Substitutions in a minibinder against an Actinomycetota transcriptional repressor

The target is a transcriptional repressor from Actinomycetota.

Target sequence, possibly a single domain: MPRAVPSAAVDEIIDVLRAAGERITTAKRALVSELLGSTAHVTAEELIERVQKVHPDVNKSTIYRILHSLEAHGIVEHVHLGHSAAVYHLSGKTHHHLVCESCGRVQEVPEATLAAIARKLRHDFGFSANLRHFAISGHCETCG

Starting binder sequence: QASLSFEEFIKMLKKSGSDYSYALARLFEKIKEKAKKKGGGGKEEKDFEKTAFKIAAKYIERQRKAEKAQ

Modelled complex:
């Protein structure tokens, strides 16, 4: 069973956001706490549900506004996995994925590999790729 | 022991391996870049760096306590 996020970790993020000029509300703190406690990608609807369980008066538009603000500060990112709703996660080291279409296995891509890909795209096509927010679909070695 | 520069602290956070540490590093980098761009120049960037070092000290002490518990 996952443990609750230590308040010290939430406080560290909040202190930096405050230093950046953000107004800190109870809703914003609660949302940060839920994101830190999540082990994987989570939808906005899941976050809304979790925050509203503790703070029922916080409306959906407030949660979306906070998510957009957190994205602007680079602490949170979102991705669309196929045609599903956007999923959100902390801007962690490992958010680039190879997804097997056959078995669903997910494999992480190292930063160095992404840098090499970005350099080749720039050299071959003059394109400045943003490779931080993607999943590449294919077939793993087993599925072939 | 040499004292850590801002860039060395960021590198340490990214190497610690947790998603939390990496996200914290990215947050610090983004806000520092934003403070540079505002043209307030040295004051806003210096104020952010003072706050960043205070937060860094808390983070390092928390990690030191966790390591001693092992």
């Amino acid at each position: 069973m996952p443990r609750a996020v230590p308040s010290a970790a939430v406080d560290e993020i909040i202190d930096v956001l405050r230093a950046a000029g953000e107004r800190i509300t109870t809703a914003k703190r609660a949302l940060v706490s839920e994101l830190l406690g999540s082990t994987a990608h989570v939808t906005a609807e899941e976050l809304i549900e979790r925050v509203q369980k503790v703070h029922p008066d916080v409306n959906k538009s407030t949660i979306y506004r906070i998510l957009h603000s957190l994205e602007a500060h680079g602490i949170v990112e979102h991705v669309h996995l196929g045609h599903s709703a956007a999923v959100y996660h902390l801007s962690g080291k490992t958010h680039h994925h190879l997804v097997c279409e056959s078995c669903g296995r997910v494999q992480e891509v190292p930063e160095a590999t992404l840098a090499a890909i970005a350099r080749k795209l720039r050299h071959d096509f003059g394109f400045s790729a943003n490779l931080r927010h993607f999943a590449i679909s294919g077939h793993c070695e087993t599925c072939g | 022991q040499a004292s850590l520069s801002f860039e060395e602290f960021i590198k340490m956070l990214k190497k610690s391996g947790s998603d939390y540490s990496y996200a914290l590093a990215r947050l610090f980098e983004k806000i520092k870049e934003k403070a540079k761009k505002k043209g307030g120049g040295g004051k806003e960037e210096k104020d952010f760096e003072k706050t960043a070092f205070k937060i860094a000290a808390k983070y390092i002490e928390r990690q030191r306590k966790a390591e001693k518990a092992q």

All structures and binding outcomes described here come from computation, and none has been measured.

Trial 1. The starting design, the first incumbent, receives p.Leu27Gln + p.Phe48Tyr + p.Ile55Tyr, adding polar groups at three hydrophobic positions in helices 2 and 3. It has no reliable placement on the target, so what its residues touch is unknown. Computed binding goes down, and the variant cannot be placed either.

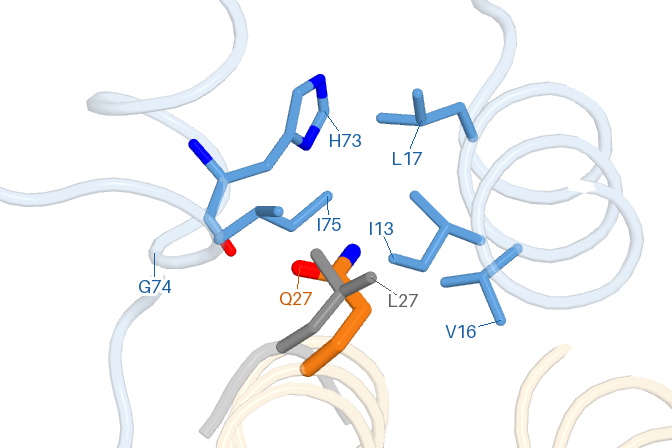
Binder substitution p.Leu27Gln, with the old side chain gray, the new one orange, and target residues including Val16, His73 and Ile75 blue. Dashes in these pictures mark polar contacts in a single prediction; the text counts only contacts that most of the models share.

Trial 2. In p.Ile31Lys + p.Phe48Lys + p.Arg62Phe, two hydrophobic binder residues become lysines, and an arginine in helix 3 becomes aromatic. Computed binding falls, with no dependable complex to show why.

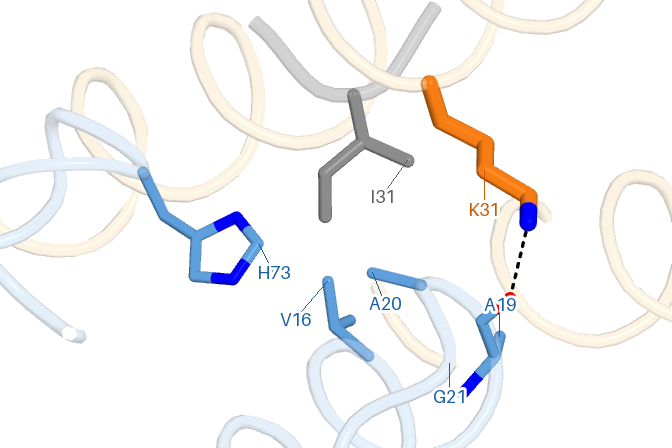
Binder substitution p.Ile31Lys, with target Val16, Ala20 and His73.

Trial 3. The set p.Leu27Phe + p.Lys30Tyr + p.Ile55Val puts two rings on binder helix 2 and shortens a side chain on helix 3. Computed binding drops, and the binder's position stays uncertain.

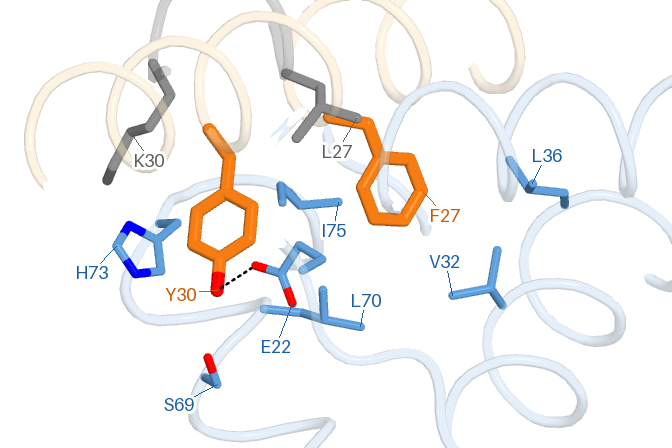
Binder substitutions p.Leu27Phe + p.Lys30Tyr, with target Glu22, His73 and Ile75.

Trial 4. Alone, p.Tyr59Glu exchanges a ring on binder helix 3 for a negative charge. The result is lower computed binding, without trustworthy contacts to interpret.

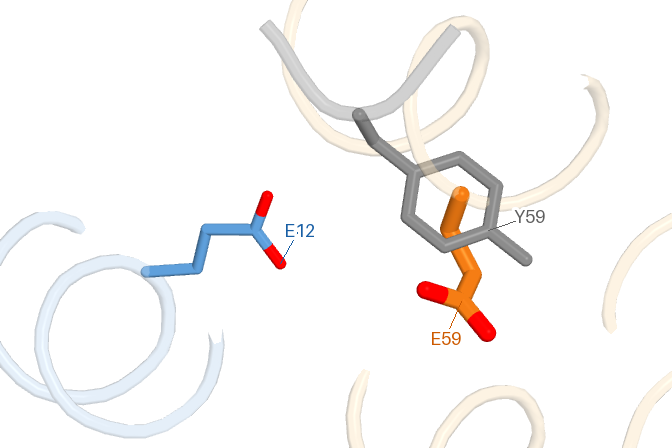
Binder substitution p.Tyr59Glu, with target Glu12.

Trial 5. With p.Ala23Ile + p.Ile55Met + p.Arg62Phe, binder helix 2 gains hydrophobic bulk, while helix 3 gains a flexible methionine and loses a charge. Computed binding goes down, and no clear docking emerges.

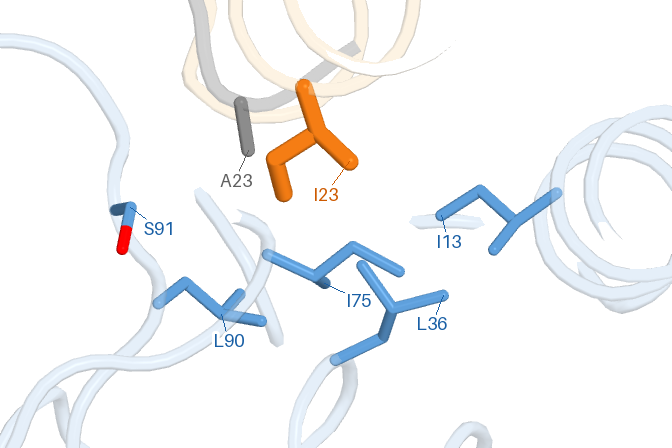
Binder substitution p.Ala23Ile, with target Ile13, Ile75 and Leu90.

Trial 6. Three consecutive residues of binder helix 2 change in p.Arg26Asn + p.Leu27Ala + p.Phe28Arg, which removes two large hydrophobic side chains. Computed binding declines, the placement is unresolved, and the starting design remains the incumbent.

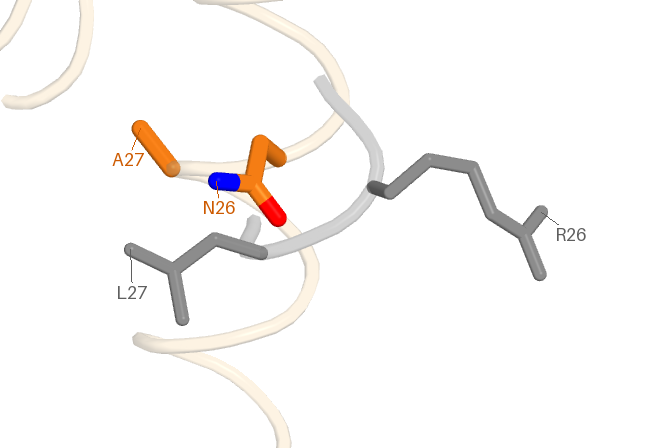
Binder substitutions p.Arg26Asn + p.Leu27Ala, with the old binder overlaid on the new pose and no target residue near enough to draw.

Trial 7. Next, p.Arg26Asn + p.Ala35Trp + p.Lys58Arg places a short amide and a large ring on helix 2 and swaps one positive residue for another on helix 3. Computed binding goes up, and this design becomes the incumbent, now with a credible placement. Binder Asn26 rests against target Gly74 and hydrogen-bonds to its backbone, Arg58 forms a salt bridge with target Asp15, and Trp35 only grazes target Ala20. An amide suits an accessible loop backbone, so Asn26 plausibly helps. It also appears in trial 6, however, and no single substitution can take the credit.

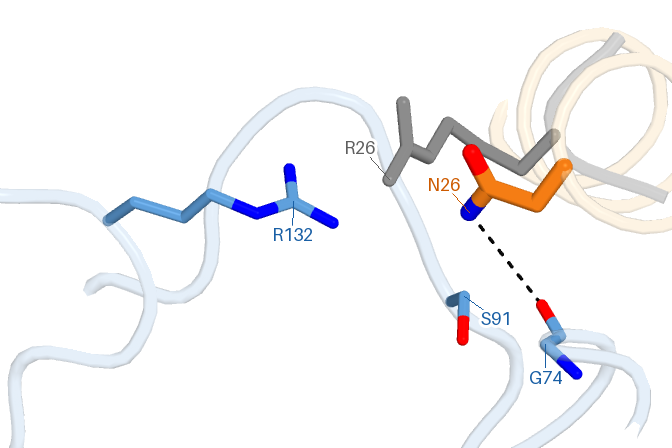
Binder substitution p.Arg26Asn, with target Gly74, Ser91 and Arg132.

Trial 8. The substitutions are p.Asp19Tyr + p.Tyr22Gly + p.Arg62Glu. Binder Asp19 lies against target Leu90 and Gly92, and Tyr22 against target Gly92 and Lys93. Binder Arg62 touches target Ala8 and pairs with target Glu12. Computed binding goes down sharply, and the defined placement is lost. Likely causes include repulsion from Glu12 and a glycine that removes packing and loosens the helix.

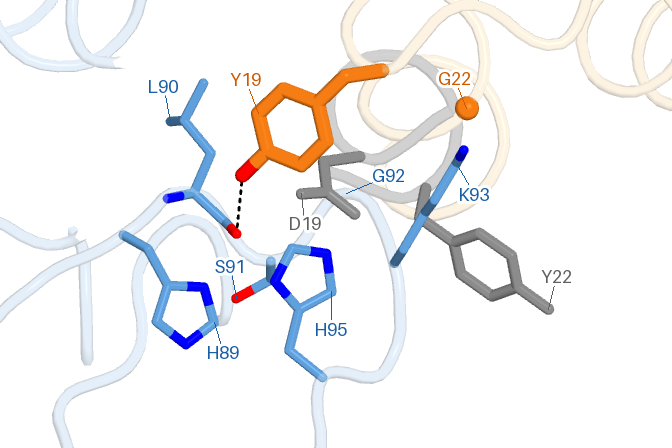
Binder substitutions p.Asp19Tyr + p.Tyr22Gly, with target Leu90, Gly92 and Lys93.

Trial 9. The set p.Tyr22Trp + p.Leu24Ile + p.Leu27Met reshapes helix 2. Binder Tyr22 meets the target's Gly92 loop, Leu24 brushes target Ile13 and Val16, and Leu27 nestles among target Ile13, Val16, Leu17, His73 and Ile75. Computed binding falls. The new contacts cannot be assigned, but shape may matter here as well as hydrophobicity.

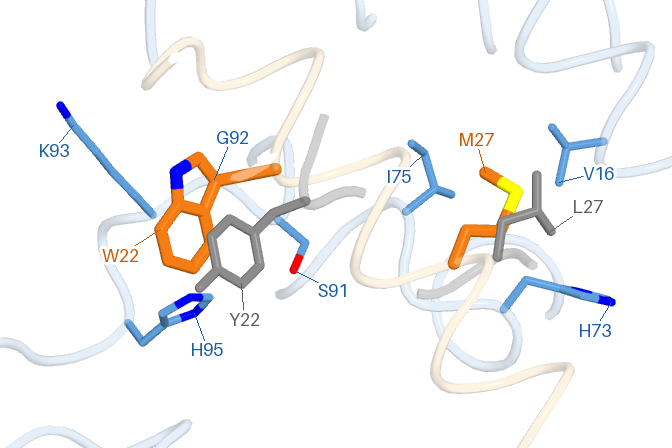
Binder substitutions p.Tyr22Trp + p.Leu27Met, with target Val16, His73, Gly92 and Lys93.

Trial 10. In p.Tyr22Phe + p.Leu24Val + p.Ile31Leu, binder Tyr22 and Leu24 change again, along with Ile31, which contacts target Ala20 and His73. Computed binding drops steeply, leaving no reliable complex. Losing a hydroxyl, shortening a chain and moving a branch are each modest changes, but together they may spoil a close fit.

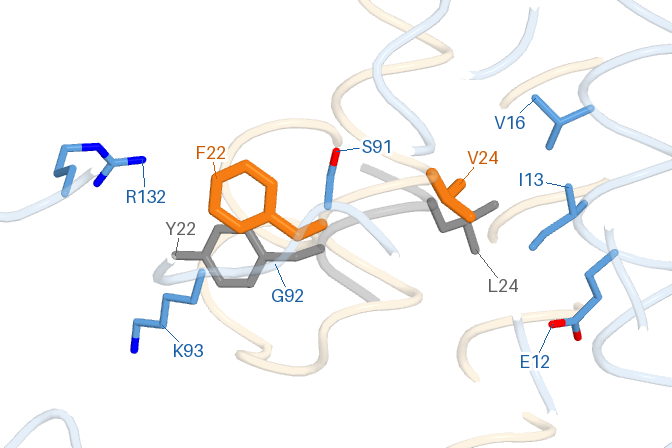
Binder substitutions p.Tyr22Phe + p.Leu24Val, with target Ile13, Val16, Gly92 and Lys93.

Trial 11. Three side chains shrink in p.Tyr20His + p.Ile31Val + p.Phe48Ala. Binder Tyr20 lies against target Ala9, Glu12, Ile13 and Leu36, hydrogen-bonding to Glu12 and the Ala9 backbone. Binder Ile31 meets target Ala20 and His73, and Phe48 covers target Val16 and Ala19. Computed binding goes down and the docking becomes uncertain, probably because smaller residues cover less of the target helix.

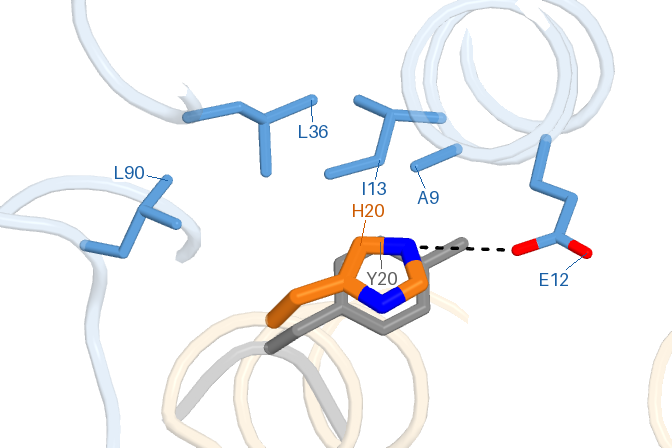
Binder substitution p.Tyr20His, with target Ala9, Glu12 and Ile13.

Trial 12. By itself, p.Phe48Tyr adds a hydroxyl to the binder ring covering target Val16 and Ala19. This lowers computed binding and leaves the placement unclear. A hydroxyl is costly to bury without a hydrogen-bond partner, which this nonpolar patch may not supply.

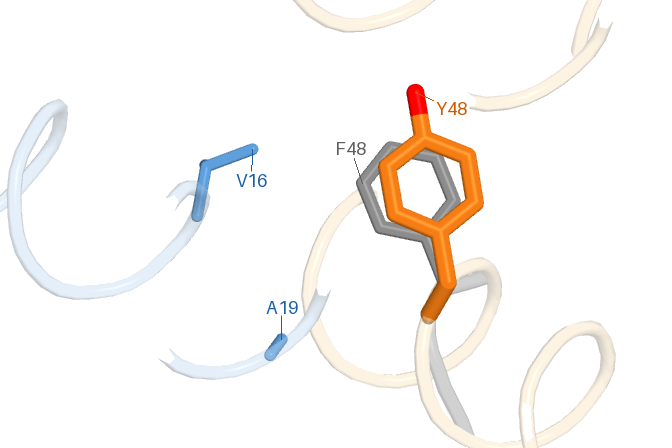
Binder substitution p.Phe48Tyr, with target Val16 and Ala19.

Trial 13. The substitution p.Tyr59Glu returns, now in an incumbent whose Tyr59 lightly touches target Glu12. Computed binding goes up markedly, and the variant becomes the incumbent.

Binder Glu59 merely brushes target Pro6, but other contacts shift. Binder Arg58 gains a salt bridge with target Glu12, and Thr51 meets target Asp15. Binder Tyr20 reaches target Pro6, giving up its hydrogen bond to the target's Ala9 backbone and its packing against Glu12 and Leu36. The benefit therefore seems indirect, perhaps through the helices settling differently. The same substitution lowers computed binding in trial 4, so its effect depends on the surrounding sequence.

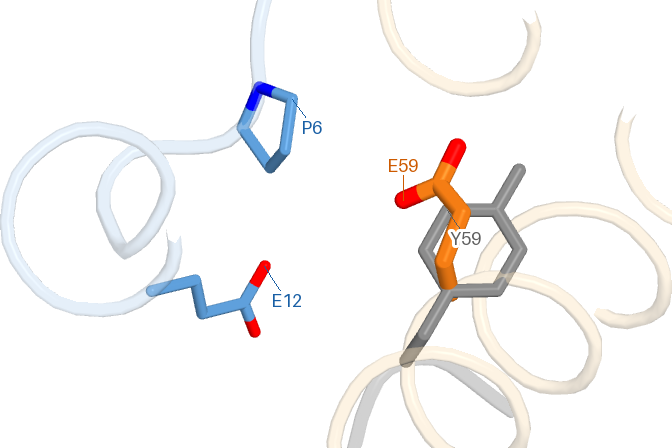
Binder substitution p.Tyr59Glu, with target Pro6 and Glu12.

Trial 14. With p.Tyr20Phe, the binder loses the hydroxyl of a residue that contacts target Pro6, Ala9 and Ile13 and hydrogen-bonds to target Glu12. Computed binding falls a long way, and no dependable placement remains. Since the ring is retained, the hydrogen bond is the likely loss. Compare trial 12: a hydroxyl's value appears to depend on having a partner.

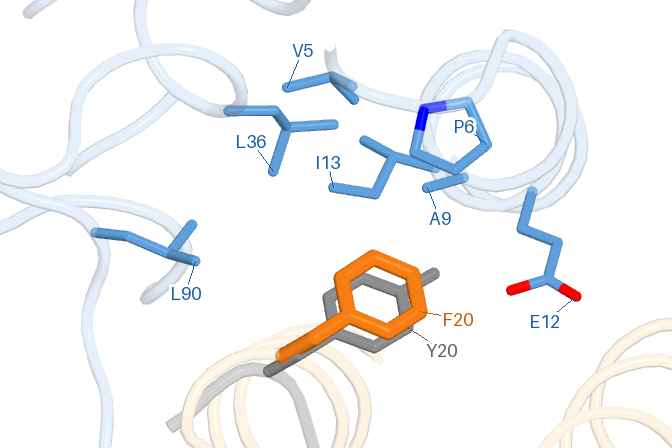
Binder substitution p.Tyr20Phe, with target Pro6, Ala9, Glu12 and Ile13.

Trial 15. The set p.Asp19Arg + p.Ala23Val + p.Thr51Val reverses a charge and introduces two valines. In the incumbent, Asp19 touches target Gly92 and hydrogen-bonds to target His95, Ala23 meets target Leu90, and Thr51 meets target Asp15 and Ala19. Computed binding rises, and all three substitutions are carried forward.

Binder Arg19 lies along target Leu90 and forms a salt bridge with target Glu108. Binder Val23 contacts target Ile75, Val51 keeps the threonine's partners, and Tyr22 adds target Ser91. Arginine's reach and charge, and the valines' nonpolar surface, could each contribute, but none is tested alone.

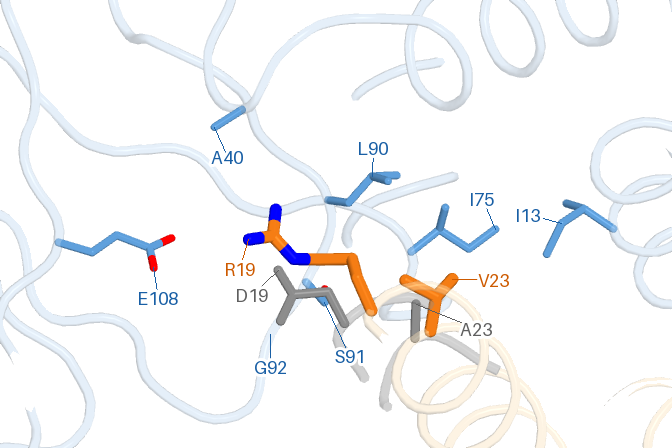
Binder substitutions p.Asp19Arg + p.Ala23Val, with target Ile75, Leu90 and Glu108.

Trial 16. On helix 3, p.Ala52Val enlarges a residue that has no persistent contact with the target. Computed binding goes down substantially. Val52 makes no lasting contact either, yet binder Arg19, Tyr20 and Tyr22 lose their links to target Glu108, Pro6 and Ser91, respectively. Meanwhile, binder Lys30 gains target Gly74 and Val51 gains target Val16. The branched side chain may disturb the binder's own helix packing and so shift the interface.

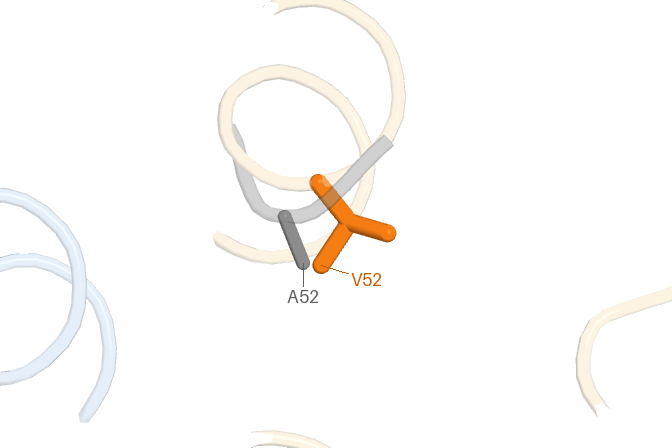
Binder substitution p.Ala52Val, with no target residue near enough to draw.

Trial 17. The substitutions are p.Leu27Ala + p.Lys34Arg + p.Asp47Gln. Binder Leu27 sits against target Val16, His73 and Ile75, Lys34 pairs with target Glu22, and Asp47 has no regular target partner. A large drop in computed binding follows.

Binder Ala27 only skims the leucine's patch, Arg34 hydrogen-bonds to target His73 in place of the salt bridge, and Gln47 remains unengaged. Binder Glu59 comes close to the like-charged target Glu12, while binder Lys14, Arg19 and Tyr20 lose links to target Lys93, Glu108 and Pro6. An underfilled hydrophobic patch and lost charge pairs are both plausible causes.

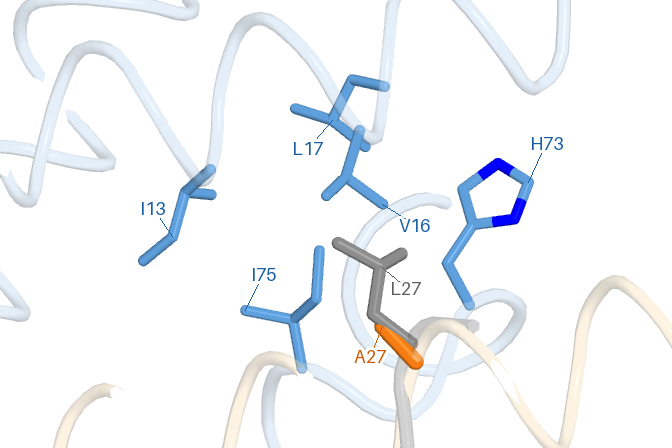
Binder substitution p.Leu27Ala, with target Val16, His73 and Ile75.

The best design overall comes from trial 15, with computed binding far above the start and a confidently predicted interface. It carries p.Asp19Arg + p.Ala23Val + p.Arg26Asn + p.Ala35Trp + p.Thr51Val + p.Lys58Arg + p.Tyr59Glu.

Final binder sequence: QASLSFEEFIKMLKKSGSRYSYVLANLFEKIKEKWKKKGGGGKEEKDFEKVAFKIAAREIERQRKAEKAQ

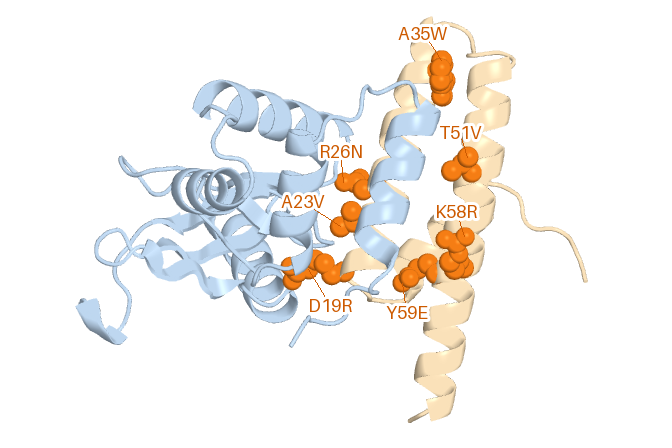
The final complex, with the target pale blue, the binder pale orange, and side chains that differ from the start as orange spheres.

The predictions favor a binder with a closely fitted hydrophobic center. Binder Val23, Leu27, Phe28, Ile31, Phe48 and Val51 together cover target Val16, Ala19, Ala20, His73 and Ile75, while binder Tyr22 lays its ring against the target loop from Ser91 to Lys93.

Around that center, they favor polar groups with specific partners. The clearest case is binder Tyr20, whose hydroxyl meets target Glu12. Binder Asn26 offers an amide to the target's Gly74 backbone, and positive binder residues match the target's acids: Arg19 with Glu108, Lys34 with Glu22, and Arg58 and Arg62 with Glu12. Once this interface is present, glutamate is preferred to tyrosine at binder position 59.

Single substitutions argue against removing the hydroxyl at binder position 20, adding one at 48, or placing valine at 52. Combined substitutions suggest, less firmly, avoiding smaller side chains at 22, 27 and 31, and a negative charge at 62.